Designing a minibinder for a zeta toxin domain

The target is a zeta toxin domain-containing protein, and the sequence used here may cover just one of its domains.

Target sequence: MPFINADEIQRHRWPDEIDNPQRSYEAATIAATQRETMIRQGRSFATETVFSHPSKLELIRQAQHQGFMVALYHIHVATPELAAMRVETRRQLGGHDVPVDKLYSRFPRTLTYLREAVRLAERALVFDNSRIGKTHRHLLSLSHGLVTRLSEDLPDWALAQYGPEIRRYRGET

The starting binder is a 65-residue miniprotein with two helices and a final strand.

Starting sequence: MDEKFLELVFKSIDEKAEKKGIPIEDKPGNESIKKFIKETFEEIEKLKKKYKVKKIKYIWIFVII

Predicted complex (target, then binder):
């Protein structure tokens, strides 16, 4: 099954420019075109993306209109505050891959659009991969934004991100 | 199940964690995620048999943040 990943496209086409932002933008454009082509051809695929732009939600809607089923895997590797602190430290030491203001502005929008994507998807599975030295685990499953399976031990970020959906499942609304 | 596909997914997970300054040494956690991905593929195959459908079109979206 094809896996459409902009970072892999960038490494393949420009192996000496893995940190070049212009090449990252070009690779993302190629990935978007590849996804659109697969949908038009009726071909199943896997992809990695972030929901920093509403066009990614429109991708899901378009795919569903063409008869695709959408499965979404939210794999959480960091808290926004911790990630922002580490990028700021690298910037102060002269490693400027991503501007701090741009990174911060993307985190809230990414999470908002991710919630909307979870509400659209036929299946969504959420995993905590943010704890060092802890077994990562499945936290919840959803179908069209309705929780179908829920762990008893939920981290604060998951309660914040999916609070309304969890409260509905528990009968708290 | 394509093991090369899973390798690429977990390569991306590890790279994103490192880029955000969080080293990942938790291989049992990765096996938990692999298990759930494999279960989803098995469910699709069961649906194909149950409804005698040769092809169910799926998009698998991985959001690693």
């Amino acid at each position: 099954m094809p896996f459409i990943n902009a970072d892999e496209i960038q490494r393949h086409r420009w192996p000496d420019e893995i940190d070049n932002p212009q090449r990252s933008y070009e690779a993302a454009t190629i990935a978007a075109t590849q996804r659109e082509t697969m949908i038009r051809q009726g071909r199943s695929f896997a992809t990695e993306t972030v929901f920093s732009h509403p066009s990614k939600l429109e991708l899901i809607r378009q795919a569903q209109h063409q008869g695709f089923m959408v499965a979404l895997y939210h794999i959480h590797v960091a808290t926004p505050e911790l990630a922002a602190m580490r990028v700021e430290t690298r910037r102060q030491l002269g490693g400027h891959d991503v501007p701090v203001d741009k990174l911060y502005s993307r985190f809230p929008r990414t999470l908002t659009y991710l919630r909307e994507a979870v509400r659209l998807a036929e299946r969504a599975l959420v995993f905590d991969n943010s704890r060092i030295g802890k077994t990562h685990r499945h936290l919840l499953s959803l179908s069209h934004g309705l929780v179908t399976r829920l762990s008893e031990d939920l981290p604060d970020w998951a309660l914040a991100q999916y609070g309304p959906e969890i409260r509905r499942y528990r009968g708290e609304t | 199940m394509d093991e090369k596909f899973l390798e690429l997914v977990f390569k991306s997970i590890d790279e994103k964690a490192e880029k955000k300054g969080i080293p990942i040494e938790d291989k049992p956690g990765n096996e938990s995620i692999k298990k759930f991905i494999k279960e989803t593929f098995e469910e699709i195959e069961k649906l194909k048999k149950k409804y005698k459908v040769k092809k169910i079109k799926y998009i698998w979206i991985f959001v690693i943040i």

The site centers on two target strands, F45 to T49 and M69 to H76. The binder's strand lies between them and pairs with both through its backbone. Helix 1 runs past the target's F3, D7, E8 and R11, while helix 2 faces its Y73, R123 and F127.

All structures and outcomes here are model predictions, and experiments might tell a different story. Each variant is compared with the baseline, the best design up to that point. Swaps are always in the binder.

1. What does K57→F do, in the loop leading into the binder's strand? The variant is expected to be a weaker binder. The lysine lies against target G42, G67 and F68 and hydrogen bonds to the backbone of target Q66. Phenylalanine cannot make that bond and also leaves G67. The pose shifts, and helix 1 loses its hold on target A46, E48 and I75. The lysine's polar tip probably helps set the binder in place, so K57 stays.

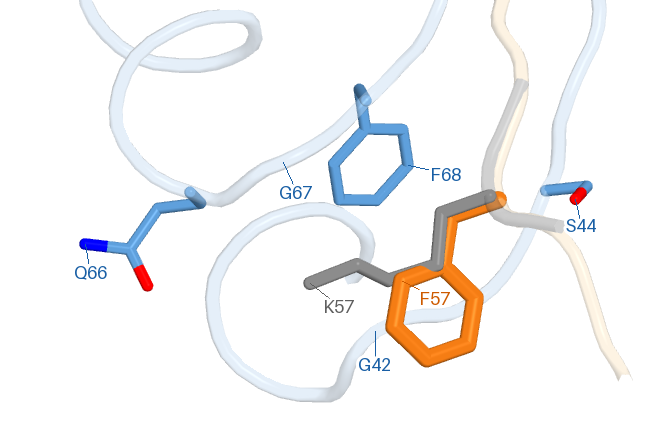
K57→F beside target G42, Q66, G67 and F68, with the old side chain in gray, the new one in orange and target residues in blue. Dashes in these pictures mark polar contacts in a single prediction; only those that persist from model to model count as bonds in the text.

2. How does I24→T/S32→T fare, with one swap in the loop between the helices and one in helix 2? It is expected to be a stronger binder. I24 only grazes target V77 and N129, and T24 has no lasting contact. T32, like the serine before it, merely brushes the region of target H138. The gains lie elsewhere: the backbone at binder F36 and I37 hydrogen bonds to target Y73, and binder L47 meets target M69. Helix 2 may sit better, though neither swap can be credited alone. Both enter the baseline.

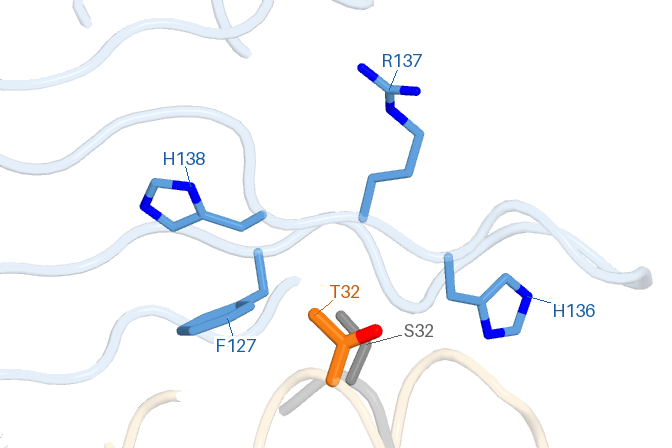
S32→T near target F127, H136, R137 and H138.

3. What follows from E15→K/I64→P/I65→L, in helix 1 and at the binder's tail? A weaker binder is expected. K15 gives up the glutamate's salt bridge with target R11 and finds no replacement. P64 trades target I75 and V77 for V50, while L65 reaches target V50 and T110. Proline lacks a backbone NH and generally suits strands poorly, but the lost salt bridge could matter as much. The baseline stands.

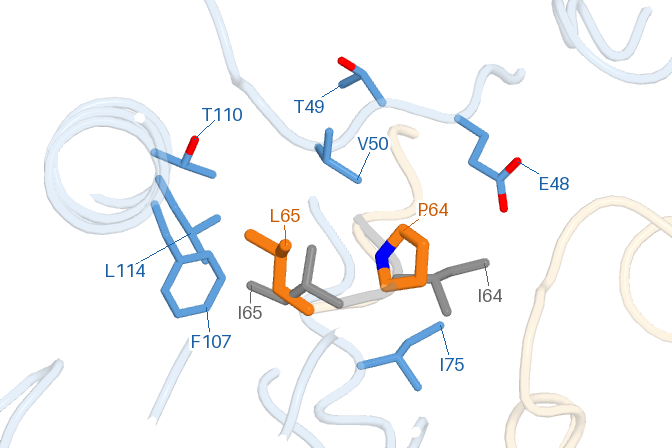
I64→P and I65→L among target E48, V50, I75, T110 and L114.

4. What about F62→Y, midway along the strand? This variant is expected to bind more weakly. Tyrosine keeps the backbone pairing with target T47 and T49, still leans on target Y73, and also touches target E48. However, the hydrogen bonds from the backbone of binder F36 and I37 to Y73 disappear. The added hydroxyl may be awkward in a spot that suits a nonpolar ring. F62 is retained.

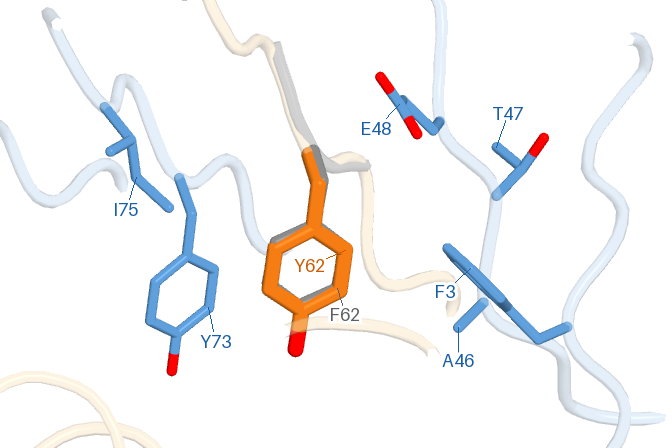
F62→Y with target F3, A46, T47, E48, Y73 and I75.

5. Does K20→R, late in helix 1, make a difference? The variant is expected to be about as strong a binder as the baseline. Both side chains are long and positive, and both rest against target V77. Binder I22 picks up target T79 while binder I65 lets go of target H74, apparently an even exchange. The swap is not kept.

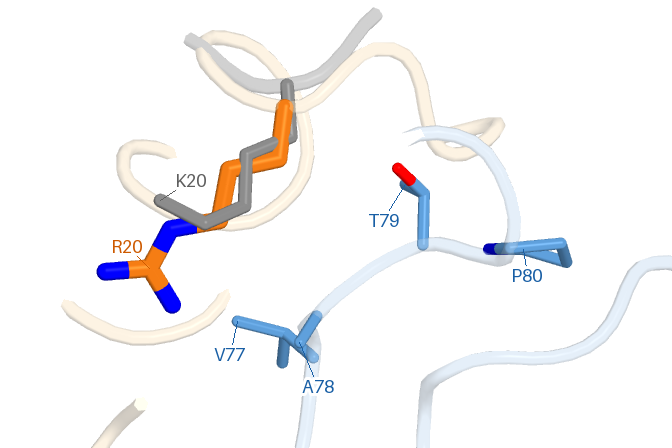
K20→R next to target V77, A78, T79 and P80.

6. What happens with P28→D/E43→W, both in helix 2? The result is expected to be a much weaker binder. E43 forms a salt bridge with target R123, whereas tryptophan makes no stable contact. P28 only skims target K134, and aspartate holds nothing. The binder moves, with its F5 leaving target M1 and A46 and its L6 landing on target M69. Losing either the charge pair or the rigid proline could be responsible, and neither swap is adopted.

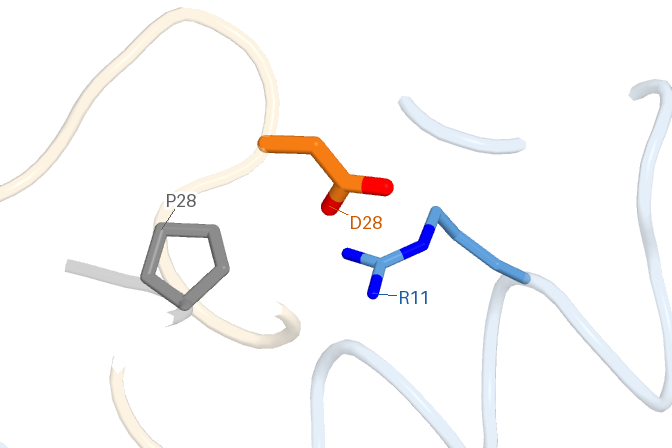
P28→D, with the earlier binder overlaid on the variant's pose and target R11 drawn.

7. How does V9→A/T32→S/T40→V, spread across both helices, compare? It is expected to be a far weaker binder. Alanine no longer reaches target F3 as V9 does, and S32 loses the threonine's faint contacts. V40 resembles threonine in shape but has no hydroxyl to hydrogen bond with target Y73. The pose slips much as in variant 6. Loosening both helices at once is a plausible cause, and the baseline is unchanged.

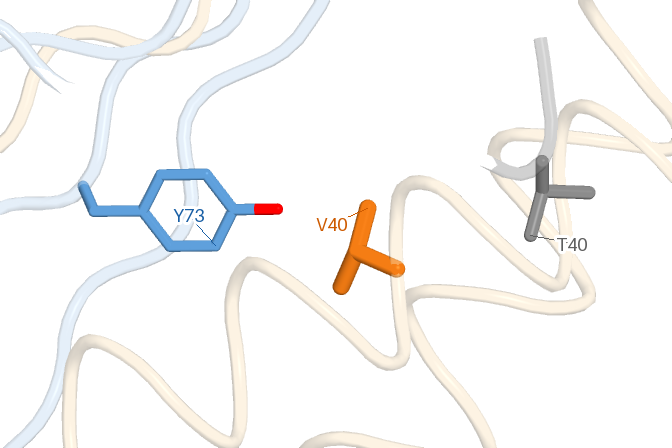
T40→V and target Y73, with the earlier binder overlaid on the variant's pose.

8. What comes of K11→R/K16→Y/I22→F, in helix 1 and the following loop? Predicted binding stays about the same. Arginine preserves the salt bridge with target E8. Y16 gives up the lysine's salt bridges with target D7 and E48 and settles against target V77, while F22 extends to target A78 and L82. Binder K19 takes over the pairing with D7, and binder S12 switches its hydrogen bond from target E48 to N5. The gains seem to offset the losses, and none of the swaps is carried forward.

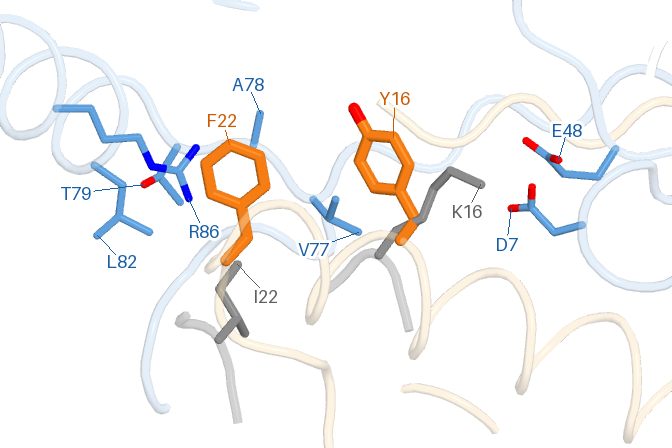
K16→Y and I22→F with target D7, E48, V77, A78 and L82.

9. Where does K11→F/I61→Y/F62→M lead, with one swap in helix 1 and two in the strand? A much weaker binder is expected. F11 cannot form the salt bridge with target E8. Y61 and M62 keep their backbone pairing and touch more of the target, with the tyrosine reaching target T47, T49 and L59. Yet binder V9 comes off target F3, and binder S12 loses target E48. Tyrosine may be too bulky or polar for the pocket by target F51 and I60, though the swaps cannot be separated. All are dropped.

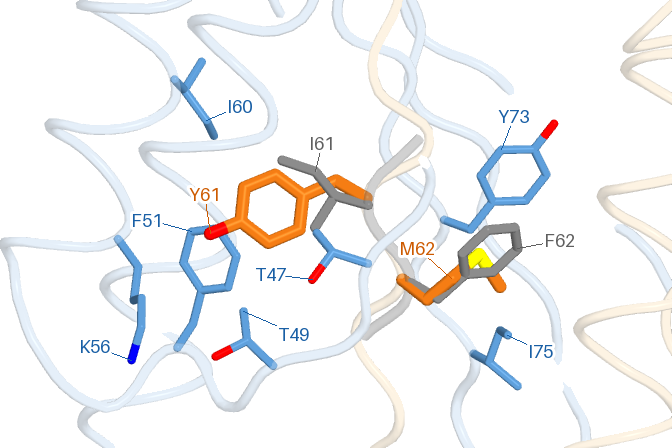
I61→Y and F62→M among target T47, T49, F51, I60, Y73 and I75.

10. What is the effect of E15→R/I37→P/W60→F, which alters both helices and the strand? This one is expected to bind far more weakly. R15 finds no partner, so the salt bridge with target R11 goes unreplaced. P37 loses the packing and backbone hydrogen bond with target Y73 and touches target A46 instead. F60 keeps the strand paired but leaves target M1, and the whole pose shifts. A proline inside helix 2 is a likely culprit because it interrupts helical hydrogen bonding, but it is not tested alone. The baseline remains.

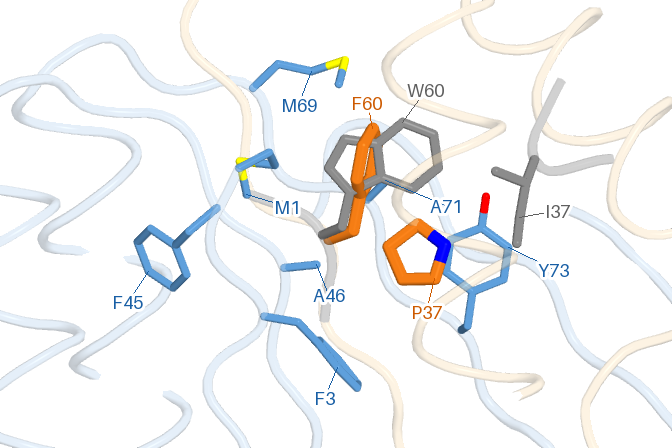
W60→F and I37→P with target M1, F3, A46, A71 and Y73.

11. How does S12→N/P28→H turn out, with a swap in each helix? The variant is expected to be a weaker binder. S12 hydrogen bonds to target E48, while the larger asparagine makes no persistent contact, and neither does H28. The binder again slides so that its L6 meets target M69 and its F10 meets target R123. A small hydroxyl may suit position 12, although the proline is also gone. Neither swap is kept.

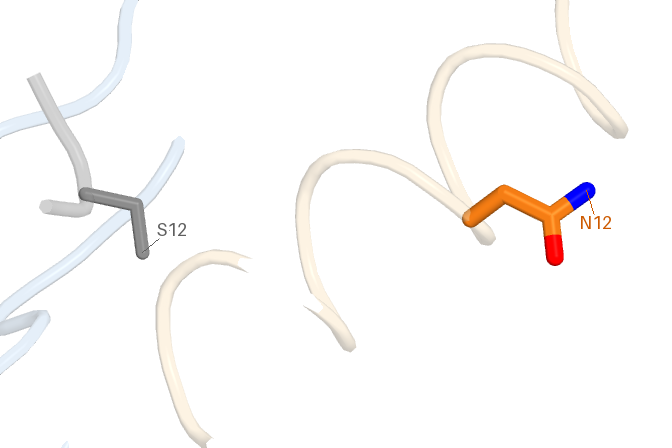
S12→N, with the earlier binder overlaid on the variant's pose and no target residue near enough to draw.

12. What does Y58→V do at the start of the strand? It is expected to make a stronger binder. The tyrosine lies against target M1, S44 and M69. Valine touches only M69 but preserves the backbone bonds to target S44 and F45. Binder I44 replaces L47 against M69, and binder K55 bonds to the backbone of target G42, although binder K16 loses target D7. Valine favors strands, and its smaller size may let the neighbors settle closer. V58 joins the baseline.

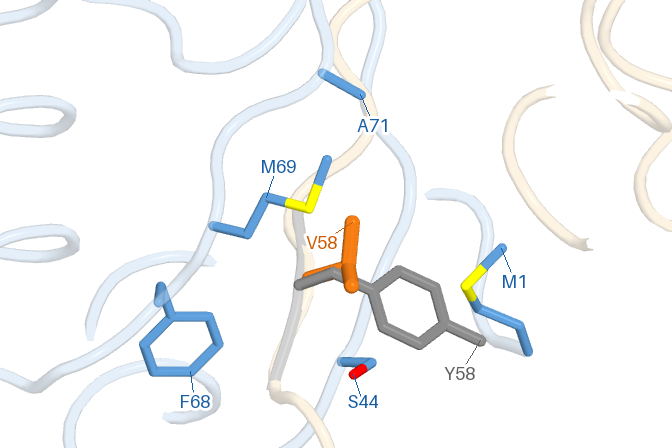
Y58→V near target M1, S44, F68, M69 and A71.

13. What about P28→K, early in helix 2? A far weaker binder is expected. Neither residue holds a lasting contact with the target, so direct contacts do not explain the result. Elsewhere, binder K11, F36 and I44 lose their links to target E8, Y73 and M69, respectively. Proline may help start helix 2 and fix its angle, which would also fit variants 6 and 11. P28 stays.

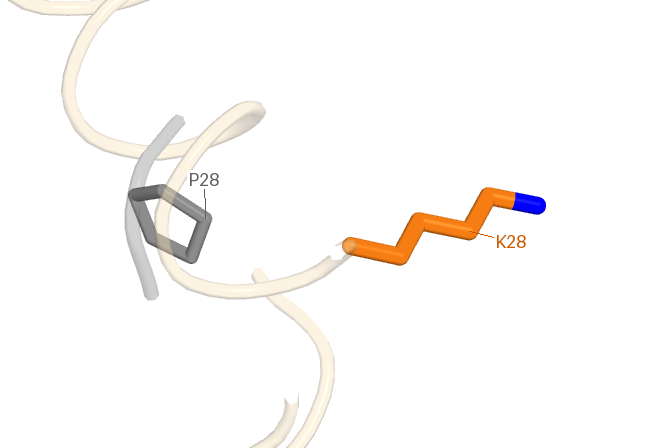
P28→K, with the earlier binder overlaid on the variant's pose and no target residue within drawing range.

14. Does I65→V, at the binder's last residue, change anything? The variant is expected to be neither a stronger nor a weaker binder. Valine keeps the backbone pairing with target I75 and V77 but loses the contact with target H74 and a backbone bond to target T79. The pairing seems to matter more here than the extra carbon. The baseline keeps I65.

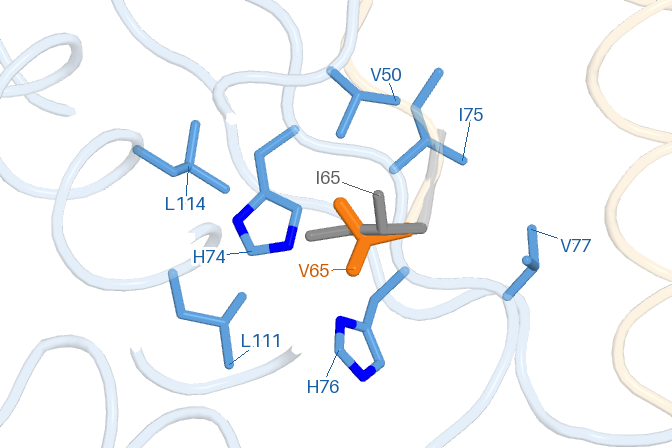
I65→V with target V50, H74, I75, H76 and V77.

15. How does E15→R/E25→D/W60→I fare, across helix 1, the loop and the strand? This variant is expected to be a stronger binder. R15 replaces the salt bridge to target R11 with bridges to target D7 and E8, despite lying close to R11's like charge. Binder K11 gives up E8. Position 25 stays clear of the target, but neighboring D26 now pairs with target R137. Binder I60, a good strand former, keeps the tryptophan's backbone pairing and its contacts with target M1, A46 and Y73. No swap is isolated, and R15 has no partner in variant 10, so its role seems to depend on context. All three enter the baseline.

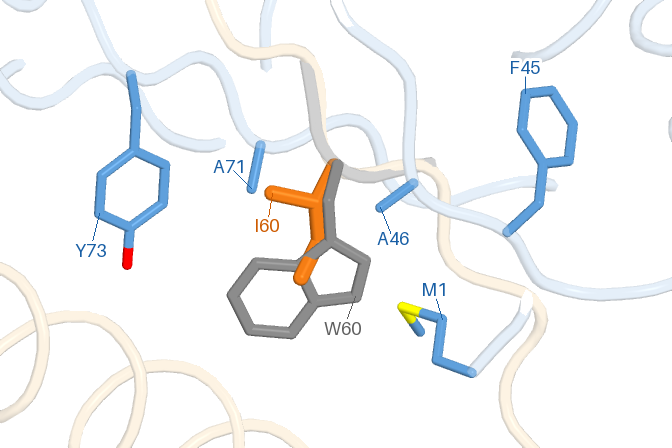
W60→I beside target M1, F45, A46, A71 and Y73.

16. What happens with F62→E in the strand? The expectation is a weaker binder. The backbone still pairs with target T47 and T49, but glutamate loses the ring's contact with target Y73 and puts a negative charge beside target E48. The pose shifts, taking binder F5 and L8 off target F3. As with tyrosine, a polar group seems unwelcome here, and F62 remains.

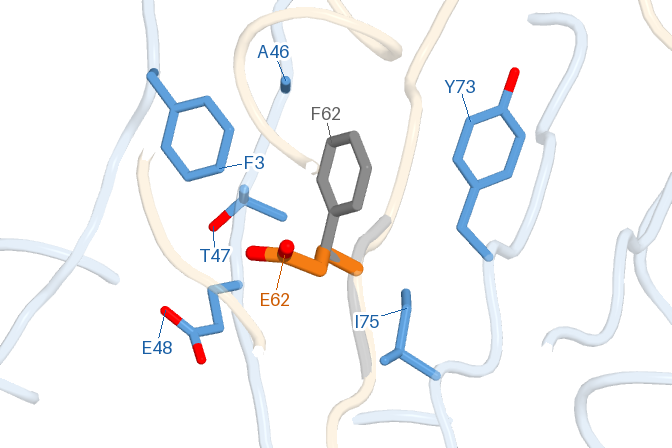
F62→E with target F3, A46, T47, E48, Y73 and I75.

17. What does R15→Y/I37→E do, with one swap in each helix? It is expected to yield a much weaker binder. Y15 loses the salt bridges with target D7 and E8 and makes no stable contact. E37 leaves target Y73 for A46, and the binder shifts, with its F5 coming off target F3 and A46. Removing a charge pairing and putting a charge into a nonpolar spot could each contribute. Both swaps are dropped.

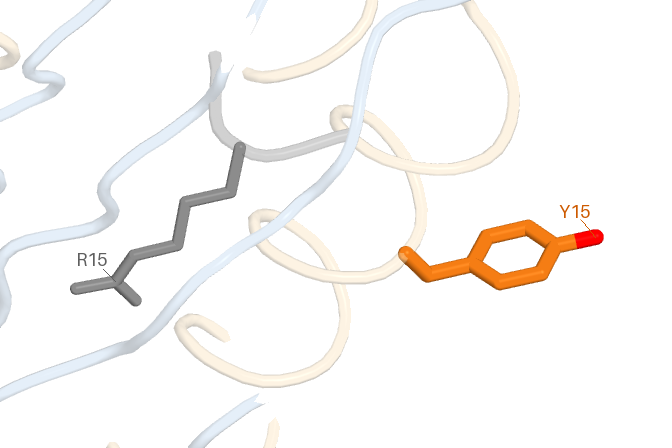
R15→Y, with the earlier binder overlaid on the variant's pose and no target residue close enough to show.

The best design overall is variant 15, which carries E15→R/I24→T/E25→D/S32→T/Y58→V/W60→I relative to the start. It is expected to be a far stronger binder than the starting design, and its interface is predicted with confidence.

Final sequence: MDEKFLELVFKSIDRKAEKKGIPTDDKPGNETIKKFIKETFEEIEKLKKKYKVKKIKVIIIFVII

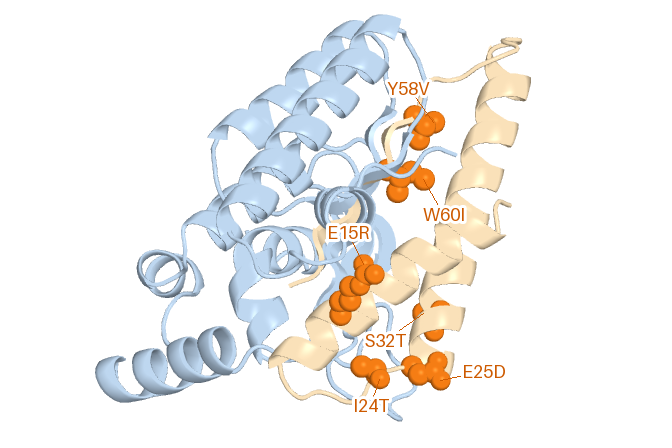
The final complex, with the target in pale blue, the binder in pale orange and the side chains that differ from the start as orange spheres.

The predictions favor a binder whose strand pairs with both target strands and carries nonpolar side chains. Branched residues suit positions 58 to 61, and phenylalanine suits position 62, against target Y73. Just before the strand, K57 offers a polar tip to the backbone of target Q66.

The helices appear to hold that strand in place. In helix 1, the favored design sets nonpolar F5, L8 and V9 against target F3, a small hydroxyl at 12 toward target E48, and positive R15 and K16 toward target D7, E8 and E48. In helix 2, it keeps P28, nonpolar I33, F36 and I37 over target Y73, I75 and F127, a hydroxyl at 40 for Y73, and negative E43 for target R123. Positions 20 and 65 tolerate the conservative swaps tried.

The predictions argue most clearly against replacing P28, putting a polar group at 62, or placing phenylalanine at 57. On evidence from combined swaps only, they also discourage proline at 37 or 64, an acid at 37 and tyrosine at 61.